Mutations in a minibinder against a Cupriavidus copper-binding protein

The target is a copper-binding protein from Cupriavidus: MEGMDMTPSAGAKKAPQPVPAEVRKIDAATGKITLKHGPIANLGMSAMTMAFPVKDPAMLKGLKEGDQVSATFDSVDGKATVVDLRK

The starting minibinder is: SRYERELRMLRRLIRLVKQESARAKRLLIRALRRYVEFNKRNGNYNIAKFLRRAIKDIDKYRGILENFIESQFDMTREKLRKALAAAGLHQ

Computed backbone of the complex, before any changes:
Amino acid sequence: MEGMDMTPSAGAKKAPQPVPAEVRKIDAATGKITLKHGPIANLGMSAMTMAFPVKDPAMLKGLKEGDQVSATFDSVDGKATVVDLRK
Amino acid sequence: SRYERELRMLRRLIRLVKQESARAKRLLIRALRRYVEFNKRNGNYNIAKFLRRAIKDIDKYRGILENFIESQFDMTREKLRKALAAAGLHQ
Repeated sequence: MEGMDMTPSAGAKKAPQPVPAEVRKIDAATGKITLKHGPIANLGMSAMTMAFPVKDPAMLKGLKEGDQVSATFDSVDGKATVVDLRK
Repeated sequence: SRYERELRMLRRLIRLVKQESARAKRLLIRALRRYVEFNKRNGNYNIAKFLRRAIKDIDKYRGILENFIESQFDMTREKLRKALAAAGLHQ
């Protein structure tokens, strides 16, 4: 099962890992952030640019467009959600 | 635009799948396959790769697909709005 070893999300749910990303838009009013992110293995997502809700709106404080961040994602209430975000 | 038309169809179908309609699931898969090909033709290979994975297990990816569809809708509408503003046209 070589594919499972090379695609860590292909079976058992893997622990969320930080993913490199660039901040493209911040919507503090709705608690969302648009990220140009690398692959998100625990969610089976390819690299793309997408908007995500953040679990804690305080994570958005001090961020600006263009910032390089380390984002951790998980499913919260069935939605792909930023659960940790660091510069 | 074609992006908006396809996304509107996907949005409608994913909502129906949340209501556990087997017919809606089949229609969603067909619409997703069409959207995969559209994205491939437009060079959006990472999106196509994700969608092909989601098609293989709709139940697993249902929530993530909903996030994706809504995000793509918002981004597509924002691009159109900016293009119209740059051309001096207003909605």

Every structure and binding outcome described here is a prediction from a modeled interface, not a measurement.

1. N67->Q: a better binder, by prediction. On helix 4 of the binder, N67 lies against target M50 and K79 and forms a hydrogen bond to the backbone of target A80. Glutamine keeps these interactions and also packs against A80, so its extra methylene plausibly improves the fit without sacrificing the amide. Elsewhere, binder N46 gains contact with target A47, while binder I64 loses target L43. This mutant becomes the baseline.

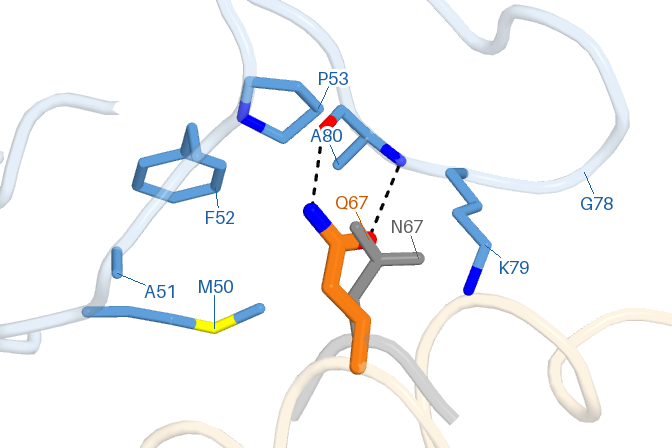
Close-up of N67->Q, with the old side chain in gray, the new one in orange and target residues, including M50, K79 and A80, in blue. Dashes in these pictures mark polar contacts in a single prediction; only those that persist from model to model count as bonds in the text.

2. The model suggests that Y61->S leaves affinity for the target lower than before. The tyrosine, on helix 4, rests against target G44, whereas serine makes no lasting contact. Glycine leaves its backbone open to a broad aromatic ring, and serine is probably too short to cover it. Y61 stays.

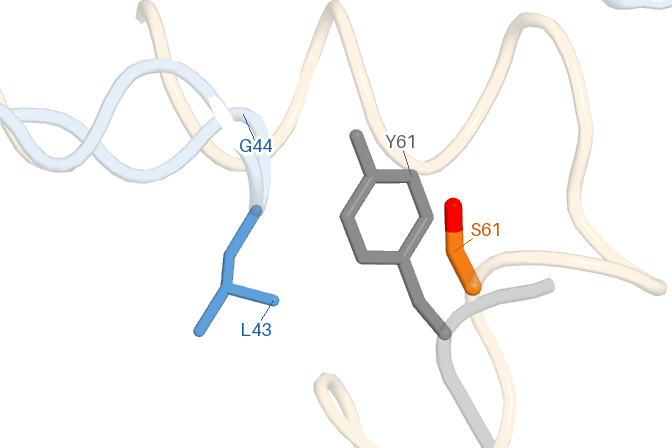
Y61->S beside target L43 and G44.

3. Predicted affinity for R53->K: essentially unaltered. From helix 3, arginine lies against target G44 and donates a hydrogen bond to its backbone, and lysine does the same. A long side chain ending in a donor appears to be enough, whether the donor is a guanidinium or an ammonium group. The baseline keeps R53.

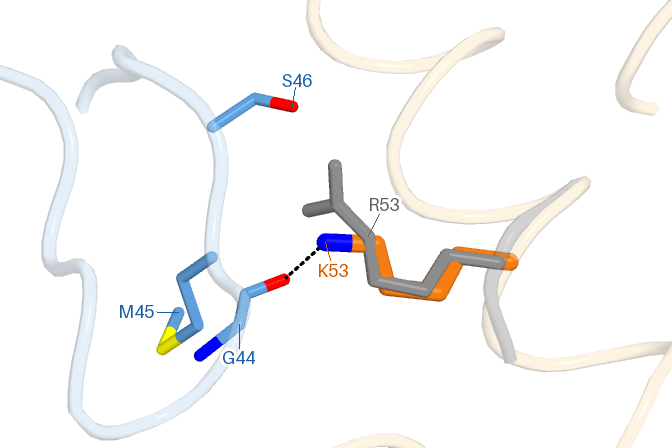
R53->K with target G44, M45 and S46.

4. K49->R: no real change in modeled binding. This helix 3 position only grazes target S46, with either side chain. Exchanging one flexible cation for another at the rim of the interface adds no interaction, and the mutation is dropped.

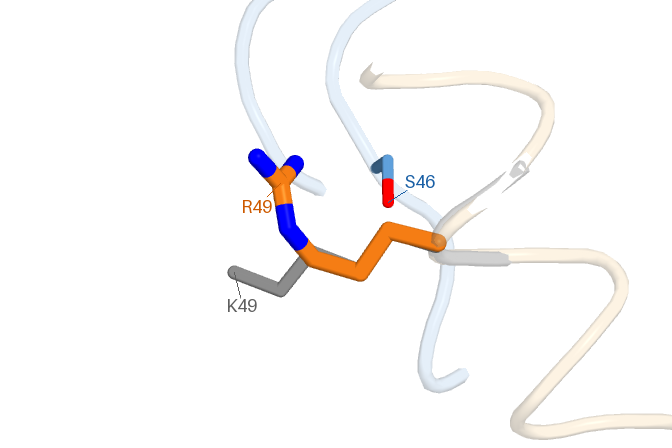
K49->R near target S46.

5. The model suggests that Q67->V weakens binding. Valine still touches target M50, K79 and A80 and adds F52, but its side chain cannot hydrogen bond to the A80 backbone. Elsewhere, binder I64 and S71 gain packing against target L43 and A51, respectively, and binder N46 exchanges packing against target A47 for a hydrogen bond to its backbone. These gains apparently fail to repay the loss of the amide, so Q67 remains.

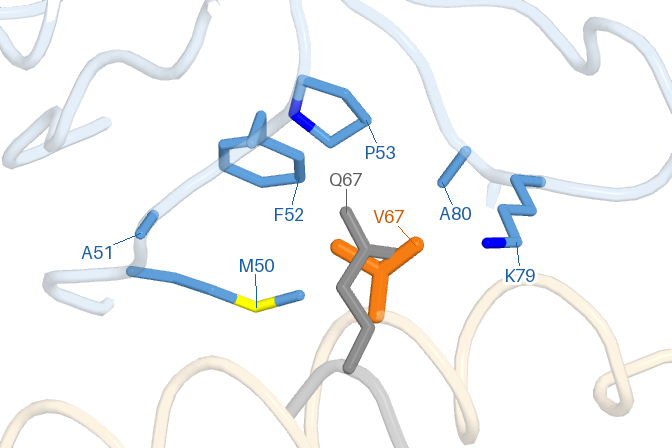
Q67->V among target M50, F52, K79 and A80.

6. Expected affinity for E4->Y: about the same. Position 4 lies on helix 1, and neither glutamate nor tyrosine engages the target from there. That separation probably explains why replacing a charge with an aromatic ring matters so little. The baseline is unchanged.

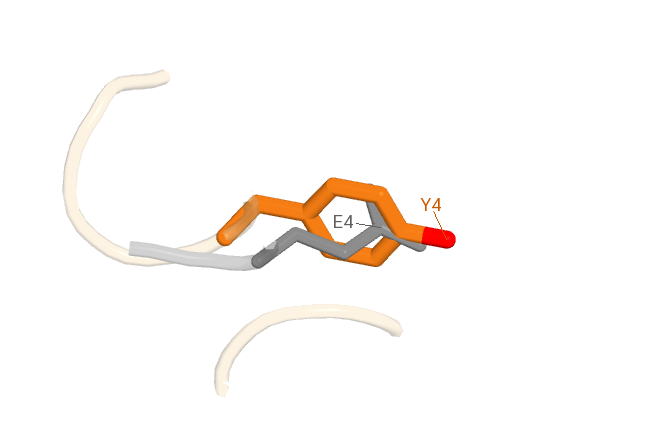
E4->Y, with no target residue close enough to draw.

7. N46->E: no appreciable change in predicted binding. This helix 3 residue hydrogen bonds to target S46 through its own backbone and lies against target S46 and A47. Glutamate preserves the whole arrangement, as is reasonable for a bond that does not use the binder's side chain. N46 is retained.

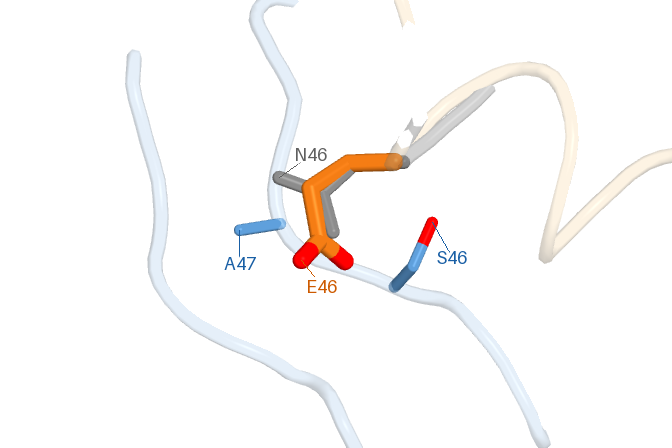
N46->E with target S46 and A47.

8. The model suggests that A22->P leaves affinity higher than before. Neither residue has a steady contact with the target, so the contacts do not explain the gain. Position 22 is near the start of helix 2, and proline, though disruptive in the middle of a helix, is often welcome in the first turn. It may help to set the binder's fold. P22 joins Q67 in the baseline.

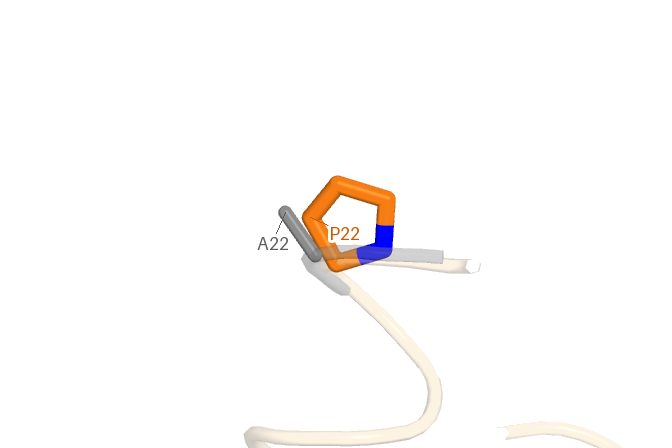
A22->P, with no target residue near enough to show.

9. Computed affinity for Q19->R/S71->T: essentially unaltered. Binder position 19, in a loop, stays clear of the target. On helix 4, threonine preserves the hydrogen bond from S71 to the backbone of target A51 and adds contact with target M50. Binder Y61 settles against target G44, but target T49 loses both a hydrogen bond from binder Q72 and packing from binder M75. Gains and losses may cancel, and neither mutation is kept.

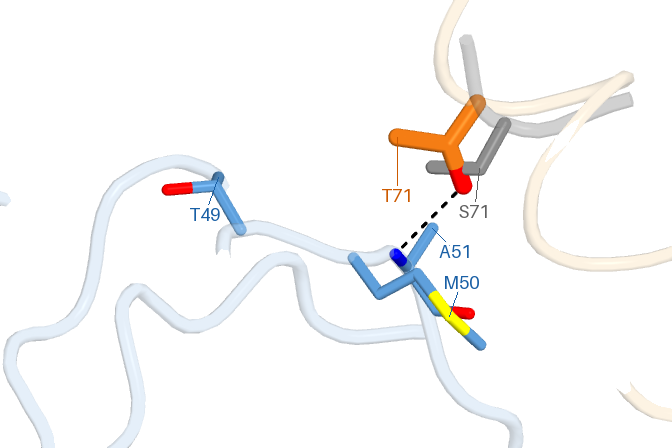
S71->T with target T49, M50 and A51.

10. L27->K: no meaningful change in binding, according to the model. This helix 2 position makes no sustained target contact as leucine or as lysine. The binder seems to tolerate a charge in place of the hydrophobic side chain, but the baseline stays as it is.

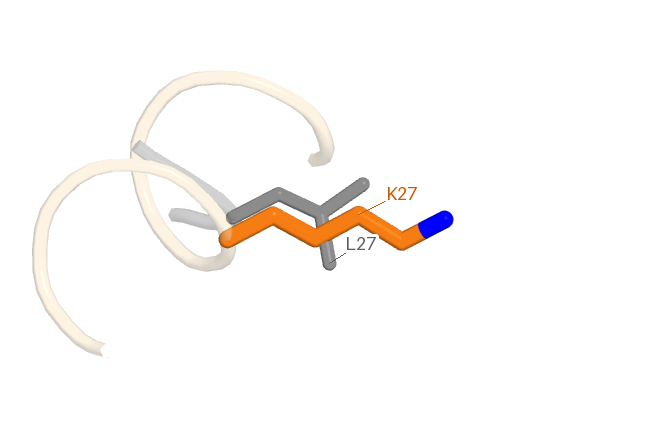
L27->K, with no target residue within drawing range.

11. The model suggests that A54->V leaves affinity about where it was. Although it follows binder R53 on helix 3, position 54 does not engage the target, and the bulkier valine does not change that. Consecutive helical residues point about 100 degrees apart, so the neighbor of a contact need not be one itself. A54 stays.

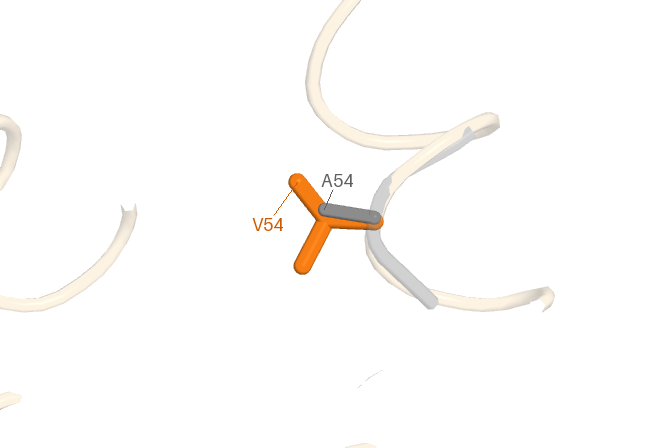
A54->V, with no target residue close enough to appear.

12. Predicted affinity for I64->M/S71->I: severely compromised. Both mutations lie on helix 4. Methionine extends the contacts of position 64 from target M45 to L43 and A80 as well. Isoleucine at 71 packs against target M50 and A51 but gives up the hydrogen bond to the A51 backbone, and the bond from binder Q72 to target T49 also disappears. Covering a backbone polar group without offering it a partner is a likely cost, although neither mutation is tested alone. Both are discarded.

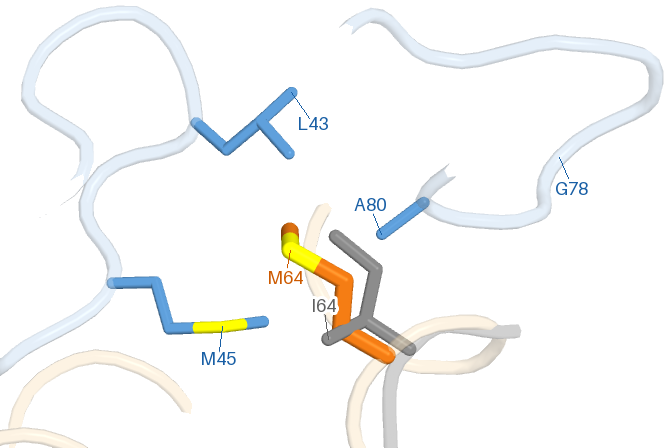
I64->M among target L43, M45, G78 and A80.

13. L27->K/I69->L: a far better binder, as modeled. Neither position holds a contact with the target before or after, yet binder Y61 and I64 regain their packing against target G44 and L43, respectively. L27->K alone makes little difference in mutant 10, which points to I69->L, either by itself or in concert with the lysine. Leucine favors helices more than isoleucine does and may seat helix 4, which carries positions 61, 64 and 69, more suitably. Both mutations enter the baseline.

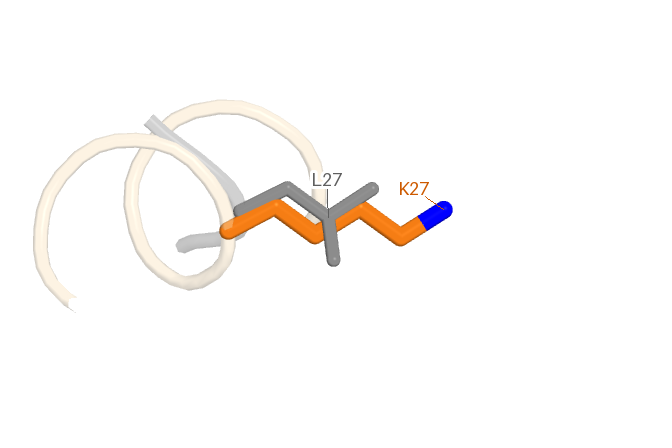
The L27->K site, with no target residue near enough to draw.

14. The model suggests that K49->W/S71->F leaves affinity far lower than before. Tryptophan turns a glancing contact with target S46 into packing, and phenylalanine spreads over target T34, T49, M50 and A51. However, the hydrogen bond to the A51 backbone is lost, binder Q72 and M75 release target T49, and binder I64 releases target L43. The parallel with mutant 12 casts suspicion on a bulky, nonpolar residue at 71, though the tryptophan may share the blame. Neither is carried forward.

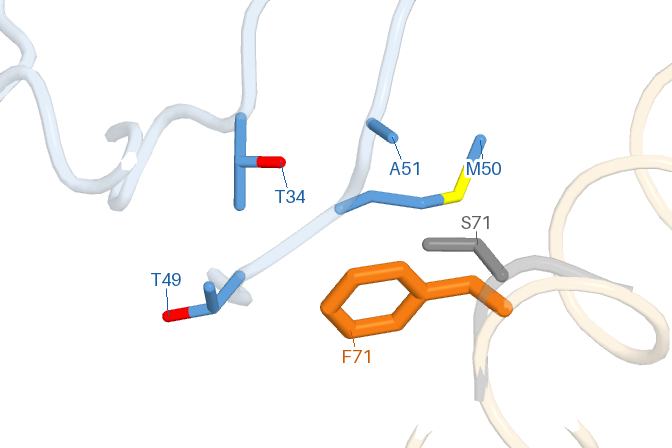
S71->F with target T34, T49, M50 and A51.

15. Expected affinity for F68->I: compromised. The phenylalanine on helix 4 lies against target M48 and M50. Isoleucine touches these and M45 too, while binder F50 gains target G44 and binder S71 gains target M50. In exchange, binder R53 and Y61 lose their packing against target G44, and binder I64 loses target L43. Aromatic rings pair well with the polarizable sulfur of methionine, and the smaller, branched side chain may both forfeit that pairing and shift the binder. F68 is kept.

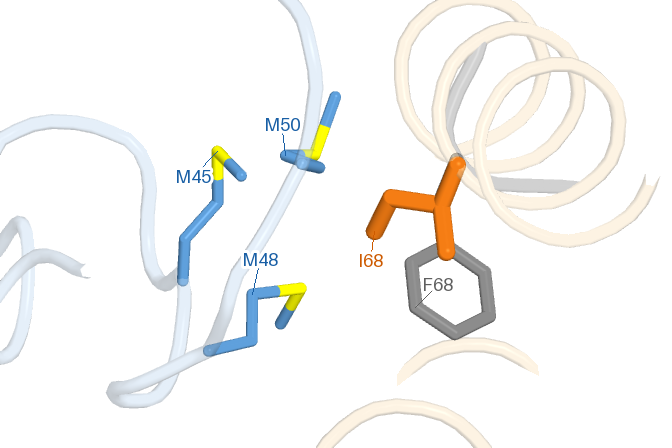
F68->I with target M45, M48 and M50.

16. P22->K: a much worse binder, by prediction. Lysine, like proline, stays out of steady contact with the target. Binder N46 gains packing against target S46, and binder Q72 loses its hydrogen bond to target T49, but that loss is tolerated in mutant 9 and hardly explains so large a drop. Since proline also outperforms alanine here, an effect on the conformation of helix 2 seems more likely. P22 stays.

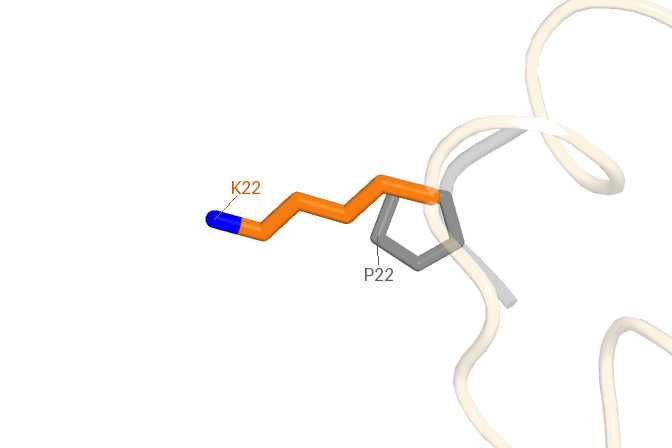
P22->K, with no target residue close enough to show.

17. The model suggests that G63->Y/Q67->M lowers affinity. On helix 4, tyrosine rests against target G78, which glycine only brushes. Methionine retains the packing of Q67 against target M50, K79 and A80 but lacks its hydrogen bond to the A80 backbone. The same bond is missing in mutant 5, which makes it a plausible cause, although the effect of the tyrosine cannot be separated. The baseline keeps G63 and Q67.

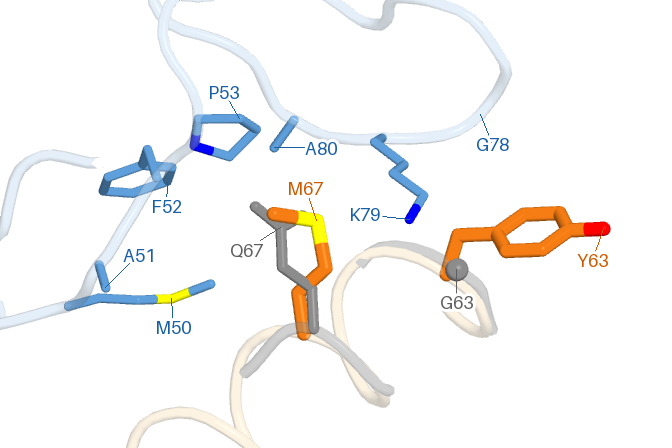
G63->Y/Q67->M with target residues including M50, G78, K79 and A80.

The best design overall is mutant 13, which carries A22->P/L27->K/N67->Q/I69->L. Its interface is modeled with confidence, and it is predicted to bind far better than the starting design.

Its sequence is: SRYERELRMLRRLIRLVKQESPRAKRKLIRALRRYVEFNKRNGNYNIAKFLRRAIKDIDKYRGILEQFLESQFDMTREKLRKALAAAGLHQ

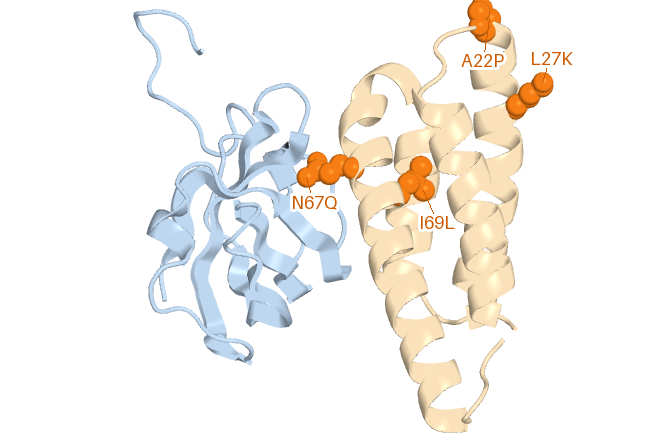
The whole final complex, with the target in pale blue, the binder in pale orange and the side chains that differ from the start as orange spheres.

Against this target, the predictions favor a binder that covers a methionine-rich surface while hydrogen bonding to the backbone around it. Helices 3 and 4 do both. Binder F50, I64 and F68 supply hydrophobic cover for target L43, M45, M48 and M50, with the aromatic ring preferred to isoleucine at 68. Binder Y61 covers target G44, which serine fails to do, and binder M75 lies against target T49.

Among the polar contacts, the predictions favor an amide at binder position 67, preferably glutamine, for the backbone of target A80, and a small hydroxyl-bearing residue at 71 for the backbone of target A51. Arginine or lysine at 53 serves target G44, while binder Q72 and the backbone of binder position 46 bond to target T49 and S46. Away from the interface, they favor proline at 22 and leucine at 69, the latter tested only alongside K27. The main thing to avoid is exchanging the hydrogen-bonding group at 67 or 71 for a nonpolar side chain: every mutant that does so is predicted to bind less well, even when it touches more of the target.